# Mutating a minibinder against a bacterial 2Fe-2S ferredoxin-type domain

The surface this binder covers, on a bacterial 2Fe-2S ferredoxin-type domain, is made mostly of loops. A patch of small nonpolar residues and cysteines lies among acidic side chains, near the target's C-terminal tail.

Target sequence: MLVKSEGTNSQIEVIVDGDSHHFELAENGDTILDAAIAIDADVPFACKGGVCCACKAKVMEGSVKMDVNYALDEDEVEEGYILTCQSHPTSDKVVIDFDEI

Starting binder, 94 residues: SKRKLRIVAFVAKGFLNVLKHGYISREMLEMFIRMFEEAISTKEIRRLPEVFRLFEEIIAELEKAVYGGEELSKEKIEELRAKDKRAIEIIKNN

Backbone model:
């Protein structure tokens, strides 16, 4: 599946508790969750293993891929929800909203 | 604040989904209980007591499955998912 844009880094915006956080992230790099933690965004998580929904967020713009997904139902995935602990960007710009629950 | 309650509810949601697919995990239950215990330390228990009662009910049934070796029926699992969904609704609205 060809989902990669030109270049290796995506521009990521993470919205949590009404605040926006911005960083760059390569598709073959860290997960979106770990990258957000690395820049001190106060994002929710528990298992980091794809088996809980604590790190659930909604993709508002762009696309991601998940390494595994044991916890989200098919309809949630269709609505744009992801497990950020398993997610990597696949578009140039990605906007993730943790406040959409 | 509601963040700890949100985490408890979504850990429960994930656990109940993987349990529905036949996965039983002591690590997941222990994580759920730890998150619940952290949430008890907040003032939210006095403000949203129904949420904590729902979590207690969910934990009690999951303990039977994980520690007691009891198989939960599909009907029981869906009942627990409904309790968790109710807890999420209360958290969102308060």
């Amino acid at each position: 599946m060809l989902v990669k844009s030109e270049g290796t880094n995506s521009q990521i915006e993470v919205i949590v508790d009404g605040d926006s956080h911005h960083f760059e992230l390569a598709e073959n790099g860290d997960t979106i969750l770990d990258a957000a933690i690395a820049i001190d965004a106060d994002v929710p998580f528990a298992c980091k293993g794809g088996v809980c929904c604590a790190c659930k967020a909604k993709v508002m713009e762009g696309s991601v891929k998940m390494d595994v997904n044991y916890a989200l139902d098919e309809d949630e995935v269709e609505e744009g929800y992801i497990l950020t602990c398993q997610s990597h960007p696949t578009s140039d710009k990605v906007v993730i909203d943790f406040d959409e629950i | 604040s509601k963040r700890k309650l949100r985490i408890v509810a979504f850990v429960a949601k994930g656990f109940l989904n993987v349990l529905k697919h036949g996965y039983i995990s002591r690590e997941m239950l222990e994580m759920f209980i730890r998150m619940f215990e952290e949430a008890i330390s907040t003032k939210e228990i006095r403000r949203l007591p129904e949420v904590f009662r729902l979590f207690e009910e969910i934990i009690a049934e999951l303990e039977k499955a994980v520690y007691g070796g009891e198989e939960l029926s599909k009907e029981k699992i869906e009942e627990l998912r409904a309790k968790d969904k109710r807890a999420i609704e209360i958290i969102k609205n308060n």

The binder's first helix runs along this surface, with further contacts from its second and fifth. All structures and binding effects here come from evaluating computer models, not from measurement. Each mutant is made from, and compared with, the best design so far.

## Methionine 31 to glutamine

Applied to this binder, methionine 31 to glutamine is predicted to be detrimental. The methionine, in helix 2, rests against the target's Ala46 and Cys47. The mutant cannot be placed reliably, but a polar amide plausibly suits this nonpolar spot poorly.

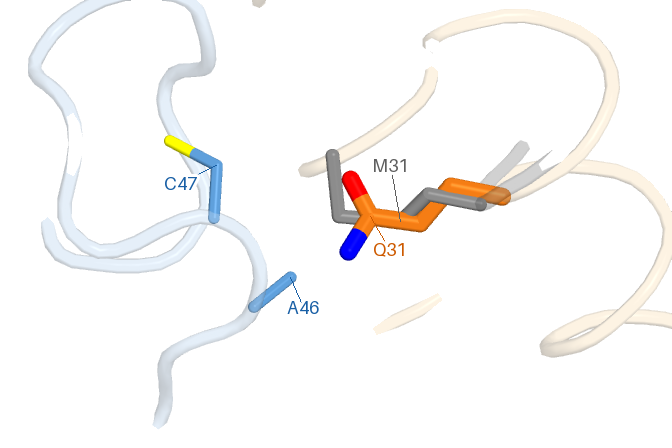
Methionine 31 to glutamine near the target's Ala46 and Cys47, with the old side chain gray, the new one orange and target residues blue. Only one of the repeated predictions is pictured each time, with dashes for its possible hydrogen bonds; the discussion ignores those that don't recur across predictions.

## Phenylalanine 10 to arginine, asparagine 17 to tyrosine

In simulations, the mutant combining phenylalanine 10 to arginine with asparagine 17 to tyrosine is predicted to bind less favorably. In helix 1, Phe10 lies against the target's Cys53, Lys56 and Ile101, while Asn17 hydrogen-bonds to Asp73 and the Ala71 backbone. Arginine might repel Lys56, or tyrosine might be too bulky; the uncertain model settles neither.

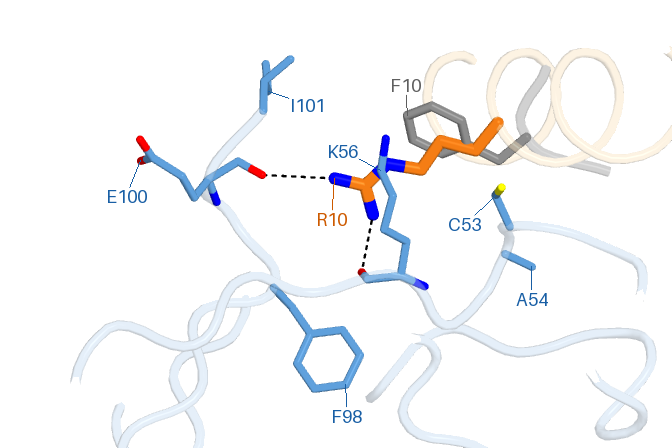
Phenylalanine 10 to arginine near the target's Cys53, Lys56 and Ile101.

## Arginine 6 to serine, valine 18 to methionine

The predicted effect of arginine 6 to serine with valine 18 to methionine is negative. Arg6 reaches the target's Phe98 backbone and Ile101, and Val18 touches its Val51 and Tyr70. No dependable arrangement emerges, though serine is probably too short to replace arginine's contacts.

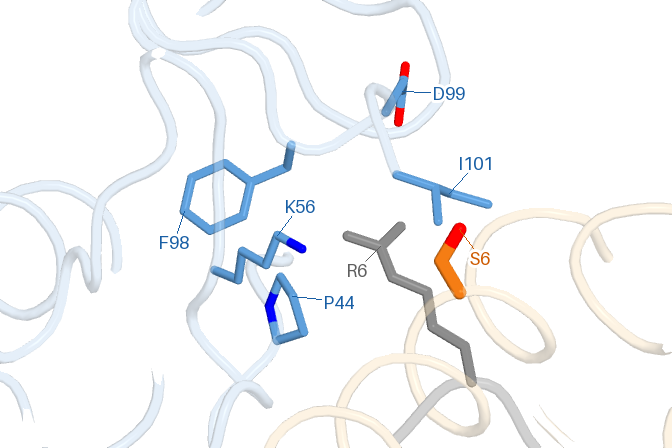
Arginine 6 to serine near the target's Phe98, Asp99 and Ile101.

## Phenylalanine 10 to asparagine, methionine 31 to threonine

Together, phenylalanine 10 to asparagine and methionine 31 to threonine are predicted to benefit binding. Asn10 stays against the target's Cys53 and Lys56, giving up Ile101 and a backbone hydrogen bond to Cys53 but gaining a hydrogen bond to Lys56. Thr31 only grazes Ala46, and the binder's Arg6 takes over Arg3's salt bridge to the target's Asp17. An amide may suit the lysine, but neither mutation can be credited alone. Both carry forward.

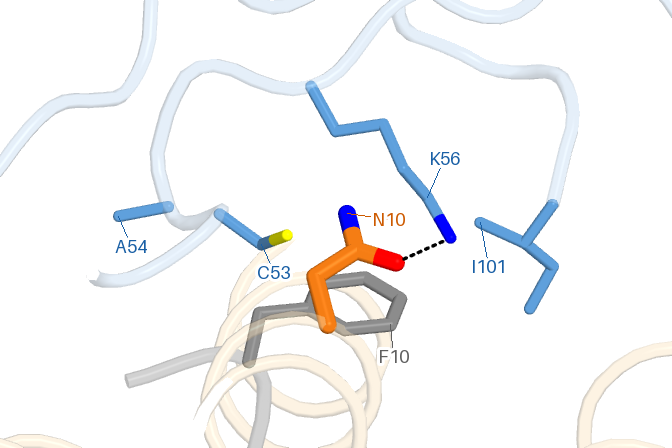
Phenylalanine 10 to asparagine near the target's Cys53 and Lys56.

## Isoleucine 7 to valine, valine 11 to alanine, lysine 13 to glutamine

The mutant with isoleucine 7 to valine, valine 11 to alanine and lysine 13 to glutamine is predicted to bind less favorably. Position 7 loses the target's Pro44, and position 11 now only brushes Ala54 and its neighbors. Position 13 trades salt bridges to Asp73 and Glu76 for hydrogen bonds to Lys56 and Glu76. Looser packing or lost charge could be responsible.

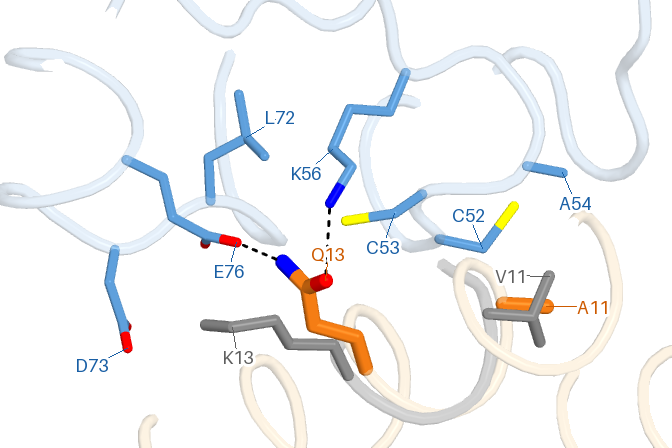
Lysine 13 to glutamine and valine 11 to alanine near the target's Ala54, Asp73 and Glu76.

## Arginine 6 to alanine, isoleucine 88 to leucine

Arginine 6 to alanine with isoleucine 88 to leucine has a negative predicted effect. Ala6 still touches the target's Ile101 but cannot keep arginine's salt bridges to Asp17 and Asp99. The binder's Arg3 shifts toward those acids, loosening its hold on Asp42. Position 88, in helix 5, also loses steady contact with Ile101, so either mutation may contribute.

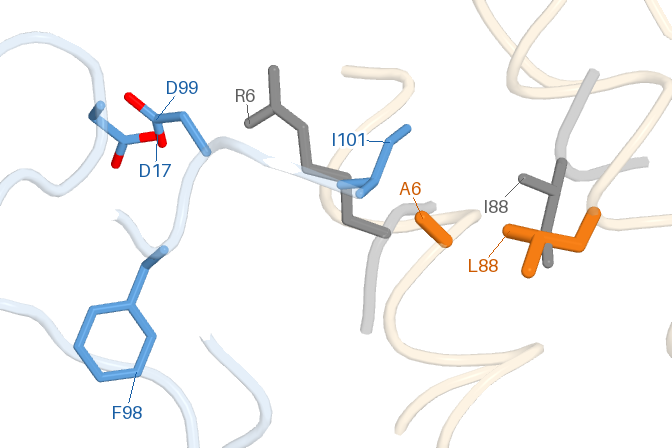
Arginine 6 to alanine and isoleucine 88 to leucine near the target's Asp17, Asp99 and Ile101.

## Serine 1 to alanine, arginine 3 to phenylalanine, arginine 81 to glutamine

Combining serine 1 to alanine, arginine 3 to phenylalanine and arginine 81 to glutamine is predicted to be strongly detrimental. Ser1 only skims the target's Asp17, but Arg3 forms a salt bridge with Asp42, and Arg81 with Asp73. The mutant's placement is unreliable, perhaps because neutral replacements leave these acids less well paired.

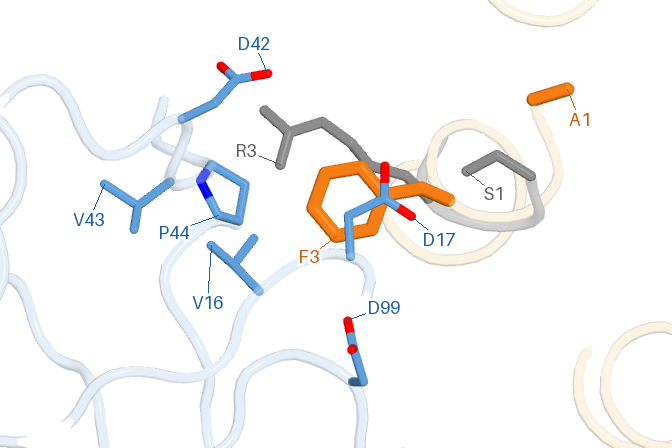
Arginine 3 to phenylalanine and serine 1 to alanine near the target's Asp17, Asp42 and Pro44.

## Arginine 3 to glutamine, lysine 13 to tyrosine

In simulations, arginine 3 to glutamine with lysine 13 to tyrosine makes predicted binding far less favorable. The model is uncertain, but both mutations remove positive charges that pair with target acids: Asp42 for Arg3, and Asp73 and Glu76 for Lys13. Hydrogen-bonding ability alone may be a poor substitute.

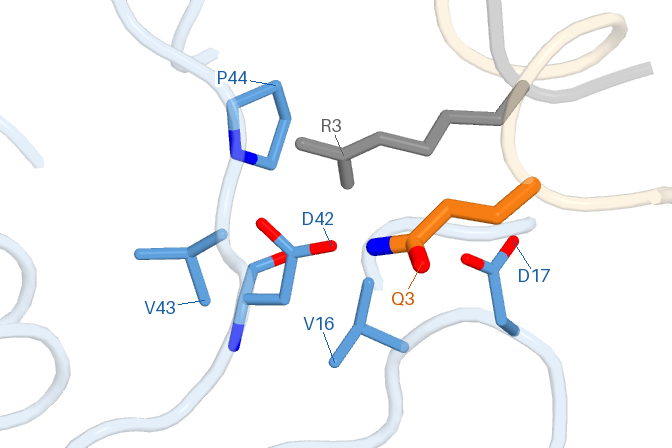
Arginine 3 to glutamine, laid onto the earlier design's pose, near the target's Asp17, Asp42 and Pro44.

## Serine 1 to tyrosine

The predicted effect of serine 1 to tyrosine is strongly negative. The serine, at the binder's N-terminus, makes only glancing contact with the target's Asp17, and the mutant has no trustworthy placement. The contacts do not explain so large a change.

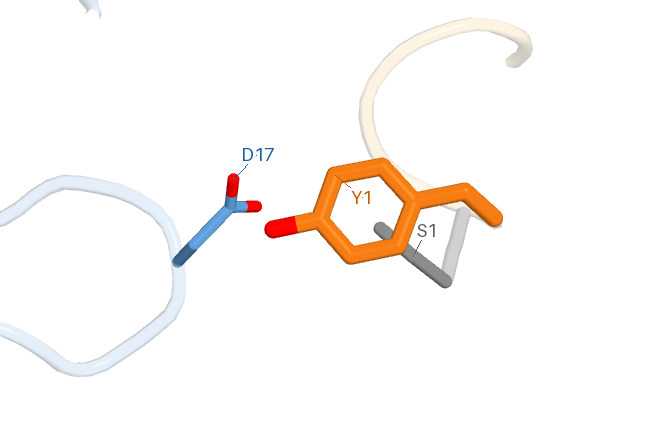
Serine 1 to tyrosine, laid onto the earlier design's pose, near the target's Asp17.

## Threonine 31 to valine

Threonine 31 to valine is predicted to benefit binding. Valine has nearly the same shape, with a methyl replacing the hydroxyl, and settles against the target's Ala46 where threonine only grazes it. The likely reason is a better nonpolar match. The binder's Val18 also gains contact with the target's Ala71. Val31 carries forward.

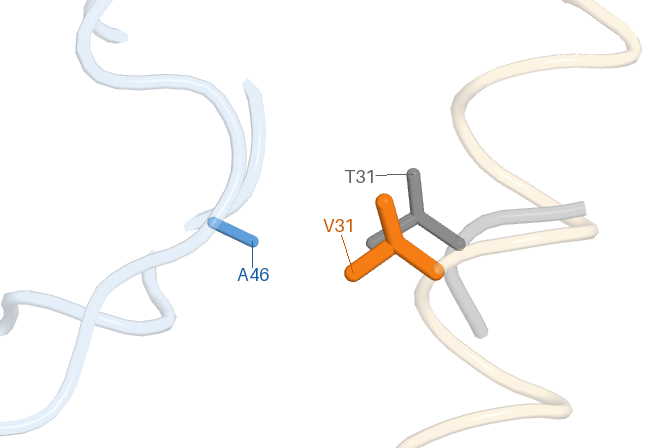
Threonine 31 to valine beside the target's Ala46.

## Asparagine 17 to proline

In simulations, the asparagine 17 to proline mutant is predicted to bind far less favorably. In the best design so far, Asn17 hydrogen-bonds to the target's Glu76 and Ala71 backbone. Proline can donate no hydrogen bond and may kink helix 1, though the model is too uncertain to show this.

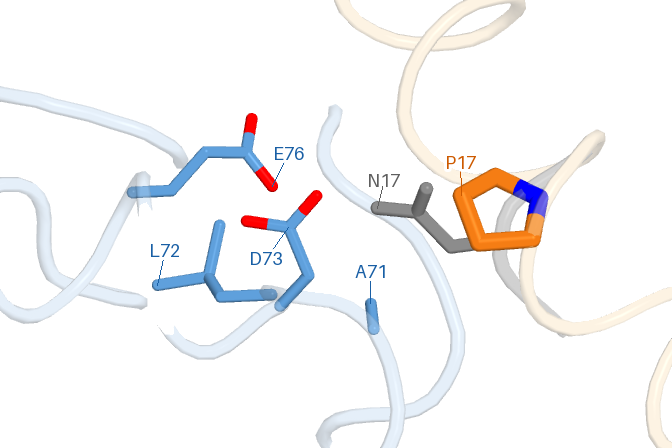
Asparagine 17 to proline near the target's Ala71 and Glu76.

## Valine 31 to methionine

Valine 31 to methionine, restoring the original residue, has a negative predicted effect. Methionine keeps the target's Ala46 and also reaches Cys52, so lost contact here is not the explanation. Compact valine may simply fit with less cost in flexibility.

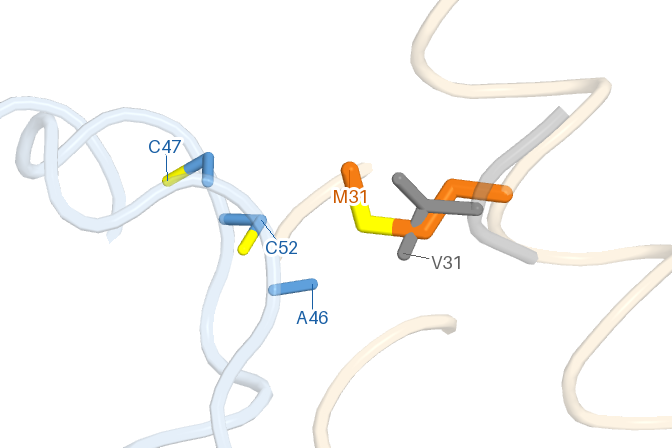
Valine 31 to methionine near the target's Ala46, Cys47 and Cys52.

## Alanine 9 to isoleucine, isoleucine 91 to phenylalanine, lysine 92 to arginine

Together, alanine 9 to isoleucine, isoleucine 91 to phenylalanine and lysine 92 to arginine are predicted to be beneficial. All converge on the target's C-terminal Ile101. Ile9 reaches it where alanine has no steady contact, Phe91 keeps its predecessor's contact, and Arg92 hydrogen-bonds to its backbone where lysine simply rests against it. The binder's Arg3 also regains its salt bridge to the target's Asp17. Enclosing the tail may help, though individual contributions are unknown. All three carry forward.

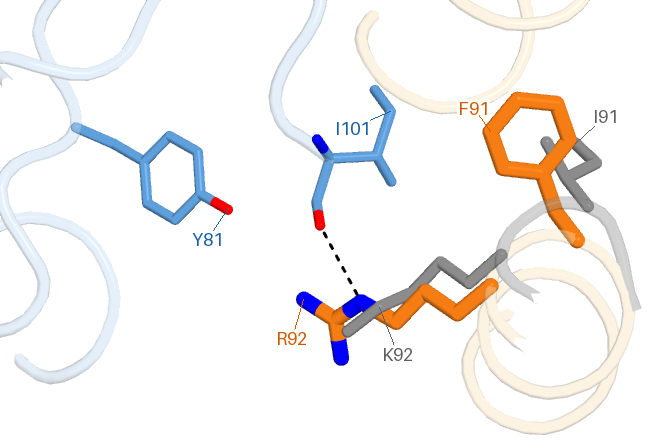
Lysine 92 to arginine and isoleucine 91 to phenylalanine near the target's Tyr81 and Ile101.

## Asparagine 10 to leucine, asparagine 17 to alanine, valine 31 to glutamine

The mutant with asparagine 10 to leucine, asparagine 17 to alanine and valine 31 to glutamine is expected to bind far less favorably. It cannot be positioned with confidence. Any of these could matter: a greasy side chain by the target's Lys56, lost hydrogen bonds to Ala71 and Glu76, or an amide by Ala46.

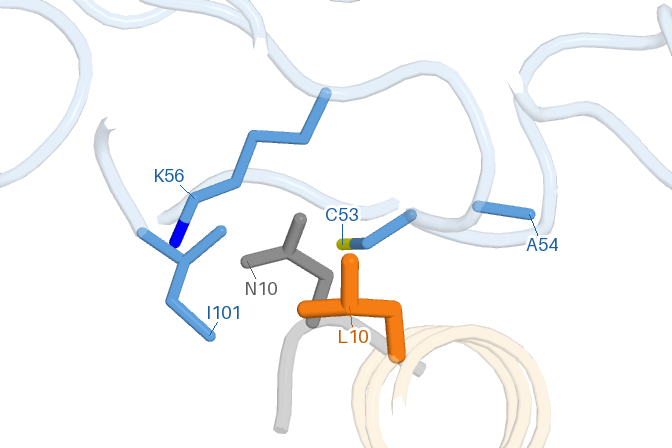
Asparagine 10 to leucine near the target's Cys53 and Lys56.

## Asparagine 17 to methionine

The predicted effect of asparagine 17 to methionine is strongly negative. Methionine lies against the target's Ala71 and Asp73 but loses the hydrogen bonds to Ala71 and Glu76. Since it is comfortable in helices, this suggests that asparagine's polar contacts matter, beyond any distortion proline causes.

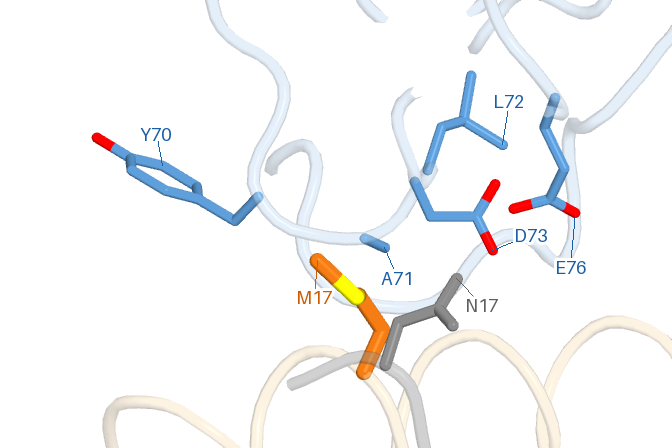
Asparagine 17 to methionine near the target's Ala71, Asp73 and Glu76.

## Valine 18 to isoleucine

Valine 18 to isoleucine is predicted to be about neutral. Isoleucine keeps the target's Ala71 and adds Val51 and Tyr70, but the extra contact brings no clear gain. Val18 stays.

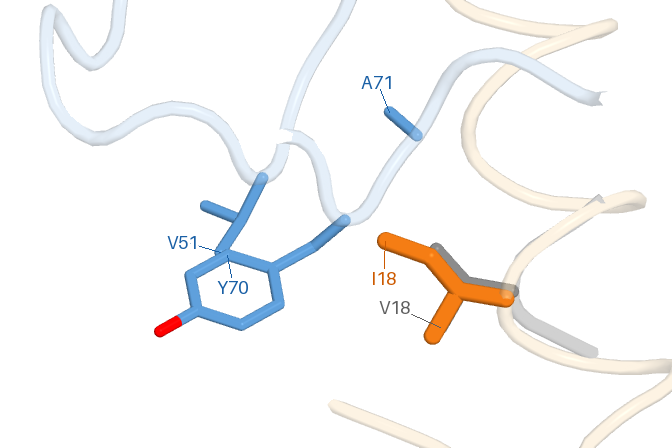
Valine 18 to isoleucine near the target's Val51, Tyr70 and Ala71.

## The resulting design

The best design overall carries alanine 9 to isoleucine, phenylalanine 10 to asparagine, methionine 31 to valine, isoleucine 91 to phenylalanine and lysine 92 to arginine. Its interface is modelled confidently, and it is predicted to bind far better than the starting binder.

Final sequence: SKRKLRIVINVAKGFLNVLKHGYISREMLEVFIRMFEEAISTKEIRRLPEVFRLFEEIIAELEKAVYGGEELSKEKIEELRAKDKRAIEIFRNN

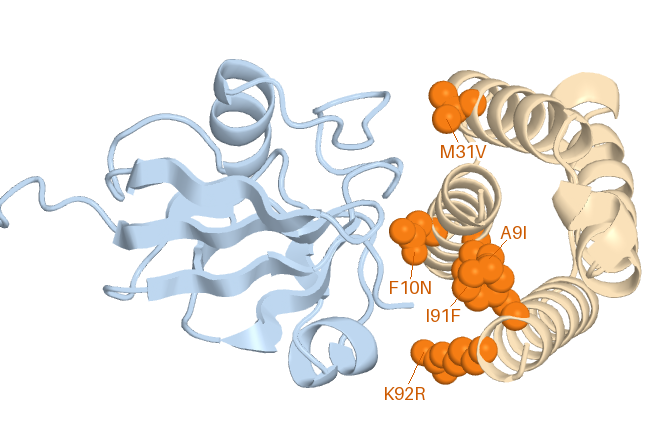
The whole final complex, with the target pale blue, the binder pale orange and side chains that differ from the start as orange spheres.

## What this target wants from a binder

The predictions favor positive charge facing the target's acids: binder Arg3 at Asp17 and Asp42, Arg6 at Asp17 and Asp99, and Lys13 at Asp73 and Glu76. This evidence comes from combined mutations. The clearest single preference is the binder's Asn17, hydrogen-bonded to the target's Ala71 backbone and Glu76.

Over the nonpolar patch, the models favor branched side chains: binder Val31 on Ala46, and valine or isoleucine at 18 on Ala71. With less individual support, they favor binder Ile7 on Pro44, Val11 on Ala54, Asn10 beside Cys53 and Lys56, and Ile9, Phe91 and Arg92 around Ile101.

The predictions argue against neutralizing those basic residues, replacing Asn17, putting tyrosine at position 1, or using a polar or long side chain at position 31.